Binder variants against the Terapinvirus head-to-tail adaptor

Target, the head-to-tail adaptor from Terapinvirus: MAEAGAIEDVKDLLPAENDWTDDKIGAKLDAGRTVFGVVQNYWESQAARFHAAMDVNESGSVRSFSRLYDNALKQAEYWSSRVAKEEEDNEDPPIDHATIHLATRL

Starting minibinder: SEAQRKLDAYNQHVFKRFMTLVENEGLSPAAAKVETEEMVRREAPGFPESDQAEIFEFVDGVEKQAEDEQRKANQ

Structure prediction before any mutation:
């Protein structure tokens, strides 16, 4: 379940500012994202916003948004790699998936 | 450069503060801009004057983005 502990784990990995609410973080966890997956999604969201901001702004602000976009992409890629490693670490040997969570063999 | 990295880090801080005000505290983009500019006036004097001007221009750009997002959400 998306409990307060997982929400705090996400918040410990995000920048110190209160950009996302606990409710928003919890909803992402409830949708099935891991802690690292929510952090990845945060930076993807930041990248999308900075990219869109370049469309609505003039040249001075565009350079600032562009640099922040590049950084947000790098962060998203980093956390994507952390999610991939997490999935690799949690990968079980090939088994009949239909029976795994019912505590049956096969 | 180091100076550019510090400016970019500060603008990211500004952006996150602004969005916290809008999304978490429910301020309009205009009201969030006022509060964010007040924060910038307190914190930015350590930057060169040209960087301070760029930071204020960035706040204006963030407000424009937030207004555009709200306009699109309202169709």

Every structure and effect described here is a computed prediction, not a measurement.

Round 1. E69D shortens binder Glu69, which forms a salt bridge with target Arg49. The mutation seems to hurt predicted binding. No reliable placement of the binder emerges, but a plausible reason is that aspartate keeps the charge without the reach.

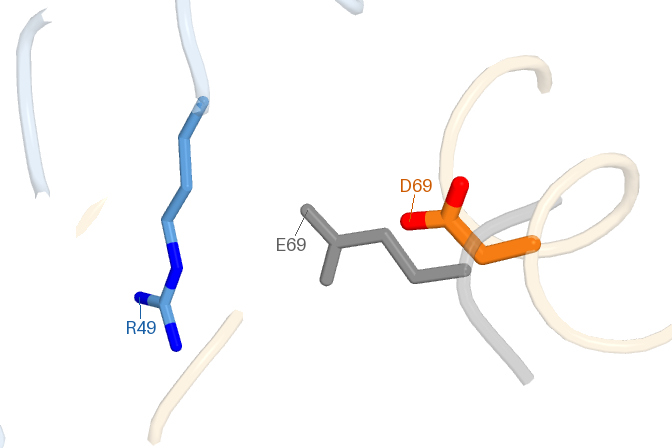
E69D beside target Arg49, with the old side chain in gray, the new one in orange and the target in blue. Dashes in these pictures mark polar contacts in a single prediction; the description keeps to bonds found in a majority of the models.

Round 2. D8P replaces Asp8, in the binder's first helix, which rests against target Arg67 and pairs with its charge. Predicted binding strength is far lower than for the current lead, and the binding mode becomes uncertain. Proline removes the charge and may also distort the helix.

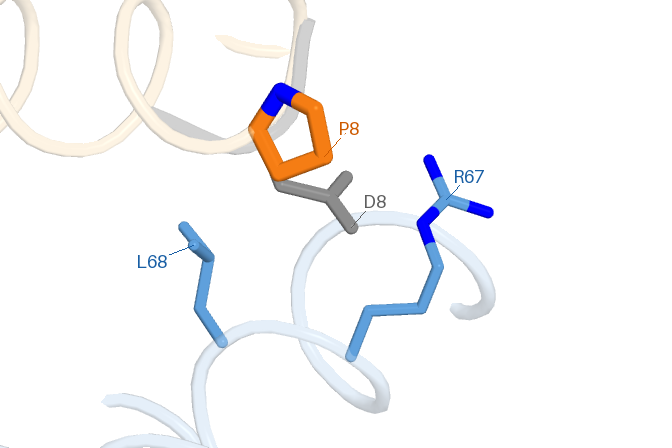
D8P laid onto the earlier design's pose, with target Arg67 and Leu68.

Round 3. D8T puts threonine in place of the same binder partner of target Arg67. If it is introduced, binding is expected to weaken sharply. The complex is again poorly defined. Both replacements remove the negative charge, which suggests that the salt bridge matters beyond any damage from proline.

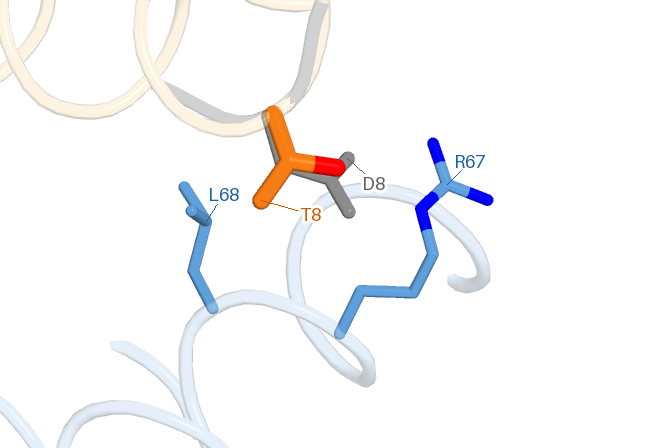
D8T laid onto the earlier pose, with target Arg67 and Leu68.

Round 4. F58V shrinks Phe58, in the binder's third helix, which lies against target Ser64, Phe65 and Leu68. Relative to the current lead, it is predicted to strongly disfavor complex formation. The new contacts are uncertain, but valine probably covers too little of this largely hydrophobic patch.

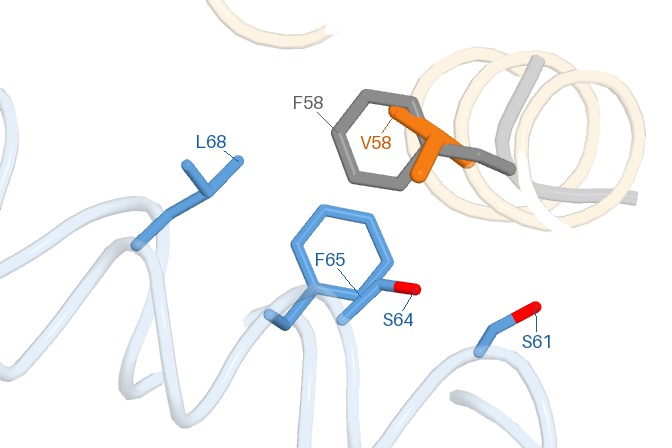
F58V overlaid on the earlier pose, with target Ser61, Ser64, Phe65 and Leu68.

Round 5. F58I swaps the same binder ring for isoleucine, offering target Ser64, Phe65 and Leu68 one more carbon than valine. In short, much worse binding is predicted. No dependable pose results, and in this background a branched aliphatic chain seems a poor substitute for a broad aromatic face.

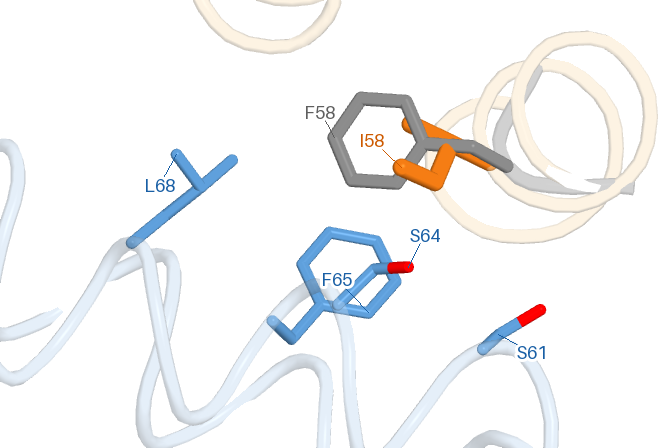
F58I overlaid on the earlier pose, with target Ser61, Ser64, Phe65 and Leu68.

Round 6. Q65Y changes Gln65, in the binder's third helix, which touches target Ala52 and Ala53 and hydrogen-bonds to the latter's backbone. Predicted engagement with the target intensifies greatly, and this variant becomes the current lead. Tyr65 stays against both alanines while packing against target Arg49 and hydrogen-bonding to it. The ring probably buries the surface left open by the small alanines. Elsewhere, binder Phe15 gains target Phe65 and binder Lys64 gains target Asn57, while binder Glu69 loses its salt bridge.

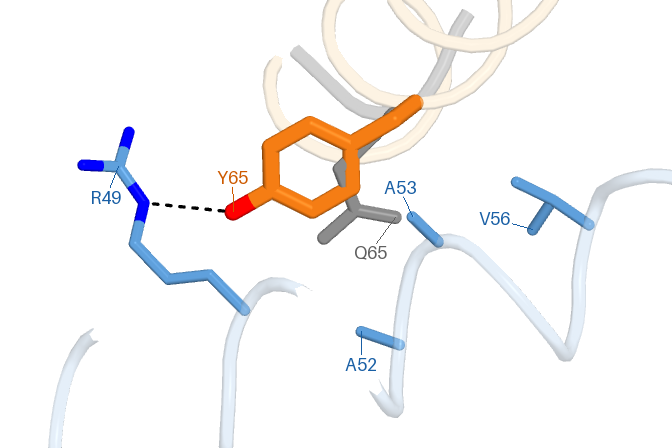
Q65Y with target Arg49, Ala52, Ala53 and Val56.

Round 7. G61H adds a side chain at binder Gly61, whose backbone hydrogen-bonds to target Asn57. The mutation seems to hurt predicted binding badly. His61 keeps that bond, adds others to target Asn57 and the backbone of target Ser61, and touches target Phe65. However, binder Glu57 loses target Gly60 and Ser61, and binder Tyr65 no longer packs against target Arg49. The added bulk may shift the third helix.

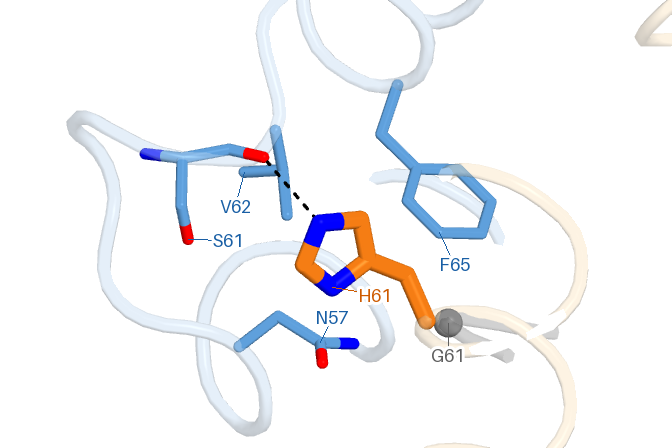
G61H with target Asn57, Ser61, Val62 and Phe65.

Round 8. Q12M/F58I/E69K changes binder Gln12, which lies against target Trp43, binder Phe58 on its hydrophobic patch, and binder Glu69, now only grazing target Ala52. Predicted binding strength is about level with the current lead, which is retained. Met12 contacts target Trp43 and Phe50, Ile58 loses target Leu68, and Lys69 sits near the like charge of target Arg49. F58I is tolerated here, perhaps because binder Tyr65 or Met12 compensates, but the effects cannot be separated.

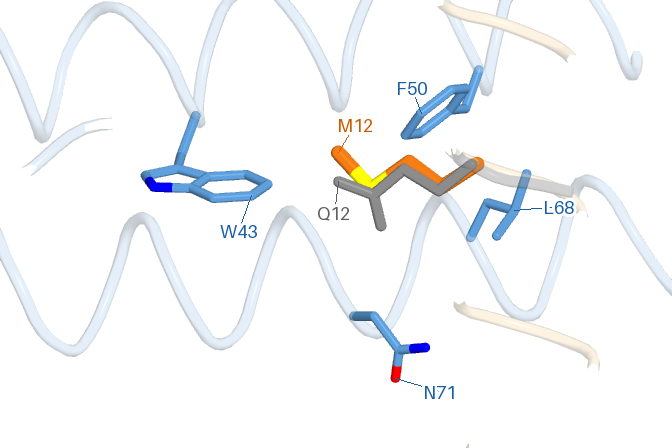
Q12M with target Trp43, Phe50, Leu68 and Asn71.

Round 9. Y65D substitutes aspartate for the binder tyrosine that covers target Arg49, Ala52 and Ala53. With this change, binding is expected to weaken greatly. The binder cannot be placed reliably. A possible charge pairing with the arginine apparently does not replace the ring's packing.

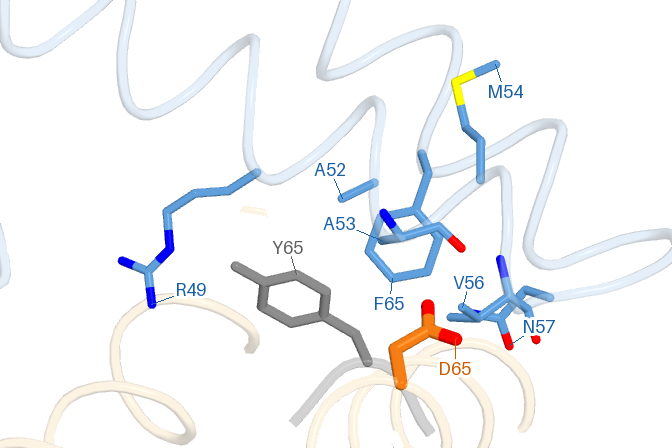
Y65D laid onto the earlier pose, with target Arg49, Ala52, Ala53 and nearby residues.

Round 10. M19T shortens Met19, in the binder's first helix, which leans on target Arg49. Relative to the current lead, predicted complex formation seems unaffected, and the mutation is not kept. Thr19 still reaches the arginine, so methionine's length appears unnecessary.

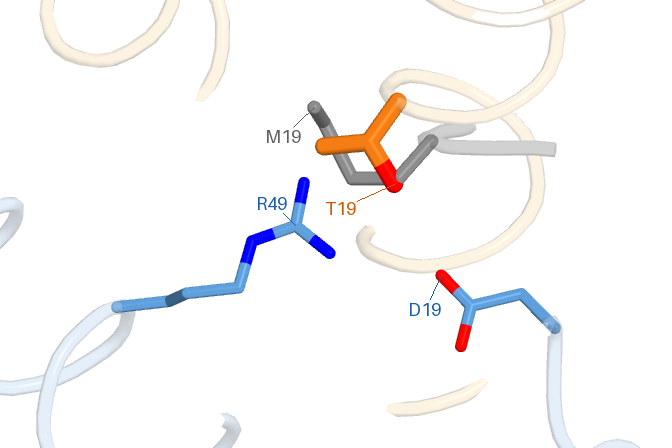
M19T with target Asp19 and Arg49.

Round 11. E57R reverses the charge of binder Glu57, which hydrogen-bonds to target Ser59, touches target Gly60 and bonds through its backbone to target Ser61. In short, little change in binding is predicted, and the current lead stays. Arg57 retains only the backbone bond, suggesting that the glutamate's side-chain contacts contribute little.

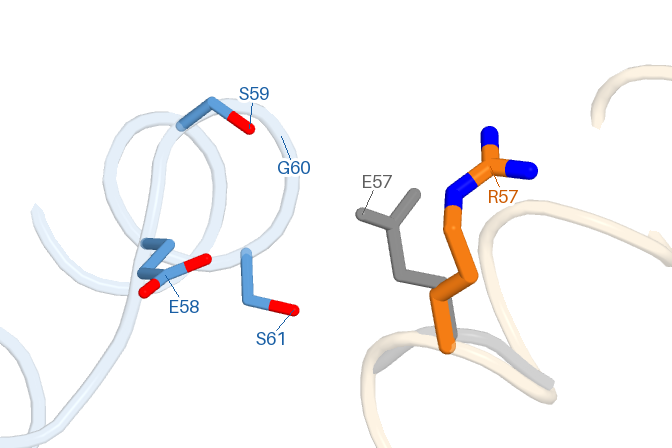
E57R with target Glu58, Ser59, Gly60 and Ser61.

Round 12. V62K places lysine at binder Val62, which sits against target Phe65. Predicted engagement with the target fades sharply. No trustworthy pose remains, probably because a long, charged side chain is costly to bury beside the aromatic ring.

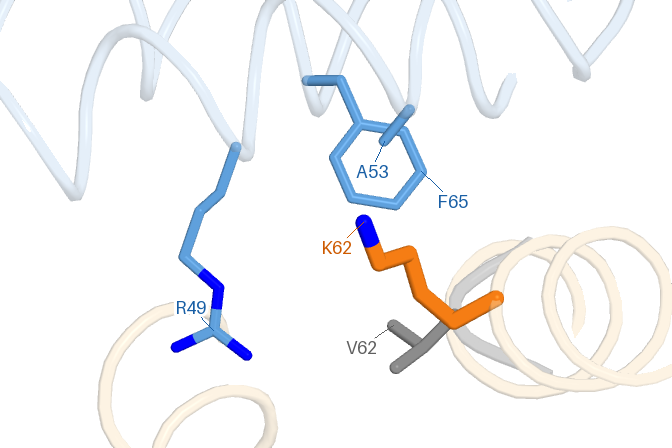
V62K overlaid on the earlier pose, with target Arg49, Ala53 and Phe65.

Round 13. F15Y/Y65F/E69L alters binder Phe15, which contacts target Arg49, Phe50 and Phe65, binder Tyr65, which covers target Arg49, Ala52 and Ala53, and binder Glu69, which skims target Ala52. Together they seem not to matter for predicted binding, and none is kept. Tyr15 trades packing against the arginine for a hydrogen bond. Phe65 of the binder loses its hydrogen bond but keeps its packing and adds target Val56, while Leu69 hardly reaches the arginine. The ring at position 65 may matter more than its hydroxyl, although Tyr15 could be compensating.

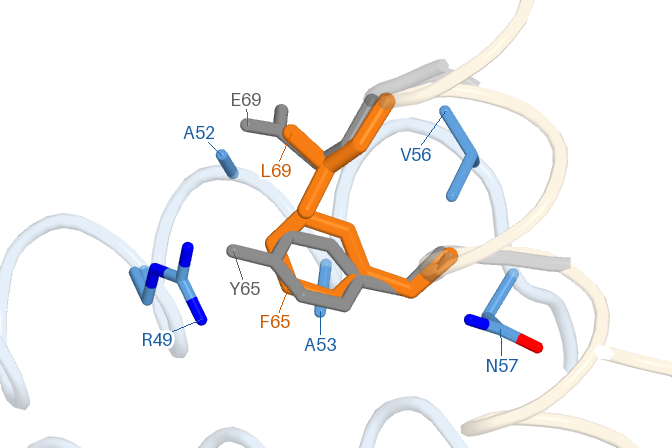
Y65F/E69L with target Arg49, Ala52, Ala53, Val56 and Asn57.

Round 14. N11L/H13K/K16G alters the binder's first helix, where Asn11 brushes target Ser64 and Leu68, His13 touches and hydrogen-bonds to target Glu17, and Lys16 rests on target Pro15. Predicted binding strength is far higher than for the current lead, and all three mutations carry forward. Leu11 settles against target Leu68, which binder Asp8 and Gln12 now also contact. Lys13 lies against target Glu17, and Gly16 makes only glancing contact. Binder Glu23 loses its salt bridge to target Arg49, and binder Tyr65 its hydrogen bond. Better burial of target Leu68 is a plausible reason for the gain, but no single mutation can be credited.

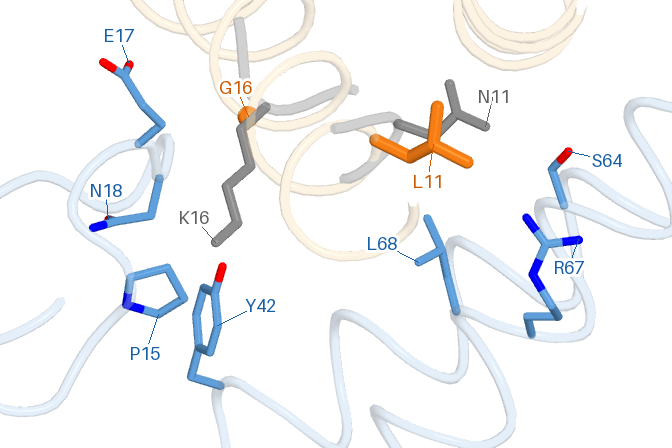
N11L/K16G with target Pro15, Glu17, Asn18, Tyr42, Ser64, Arg67 and Leu68.

Round 15. F15Y/E57H/G61L changes binder Phe15, against target Arg49, Phe50 and Phe65, binder Glu57, at target Ser59 and Gly60, and binder Gly61, bonded to target Asn57. Relative to the current lead, the set is predicted to strongly disfavor complex formation. Tyr15 hydrogen-bonds to the arginine, His57 moves to target Ser61, and Leu61 meets target Asn57, Ser61 and Phe65. Binder Asp8 and Gln12 lose target Leu68. Crowding at position 61 would agree with round 7, though it is not isolated here.

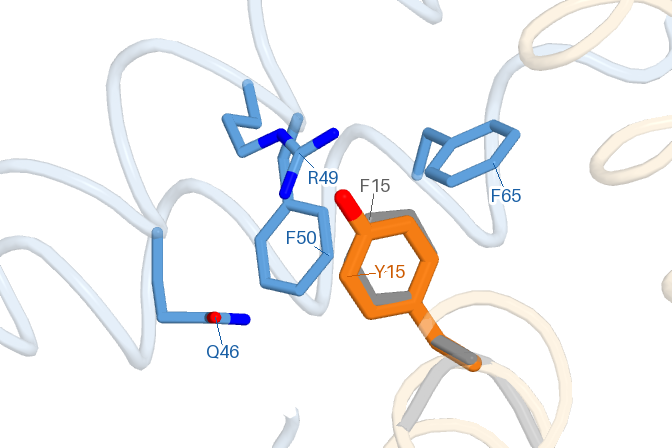
F15Y with target Gln46, Arg49, Phe50 and Phe65.

Round 16. D68A trims binder Asp68, which touches target Val56 from late in the third helix. If it is introduced, binding is expected to stay about the same, so the current lead stands. Ala68 keeps the contact, which apparently needs no carboxylate.

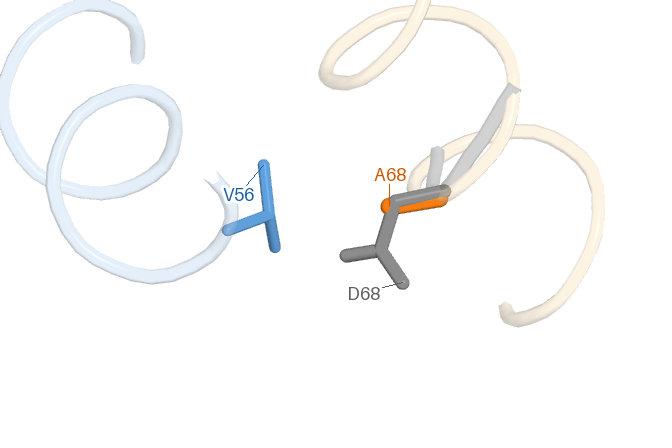
D68A with target Val56.

The best design overall is the round 14 variant, N11L/H13K/K16G/Q65Y relative to the start. It is predicted to bind far better than the starting binder, with a confidently modelled interface.

Final sequence: SEAQRKLDAYLQKVFGRFMTLVENEGLSPAAAKVETEEMVRREAPGFPESDQAEIFEFVDGVEKYAEDEQRKANQ

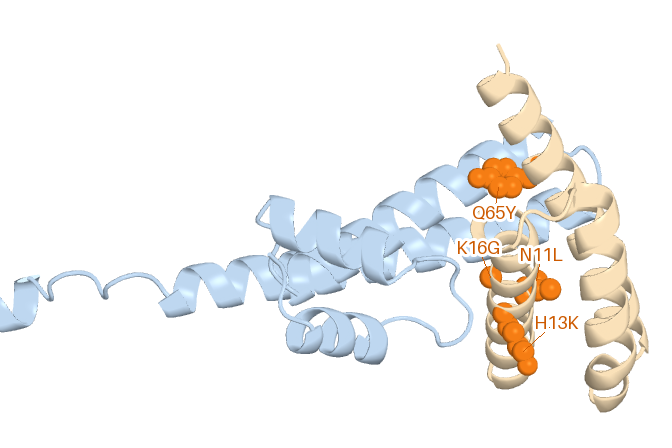
The final complex, with the target pale blue, the binder pale orange and side chains that differ from the start as orange spheres.

The predictions favor a binder whose first and third helices cover the target's nonpolar surface, supported by an acidic residue at the edge. On the third helix, they favor an aromatic ring at position 65 over target Arg49, Ala52 and Ala53, a compact hydrophobic residue at 62 against target Phe65, and glycine at 61. Phenylalanine is the safest choice at 58, where isoleucine is tolerated only alongside other changes. On the first helix, they favor Asp8 paired with target Arg67, and Leu11, Lys13 and Gly16 as a set. Binder position 15 meets target Phe50 and Phe65, though only aromatic residues are tried there.

Binder positions 19, 57 and 68 look permissive, as does 69 once position 65 is aromatic. The changes to avoid are removing the acid at 8, shrinking 58 on its own, adding bulk at 61, placing a charge at 62 and replacing the ring at 65 with a small acid.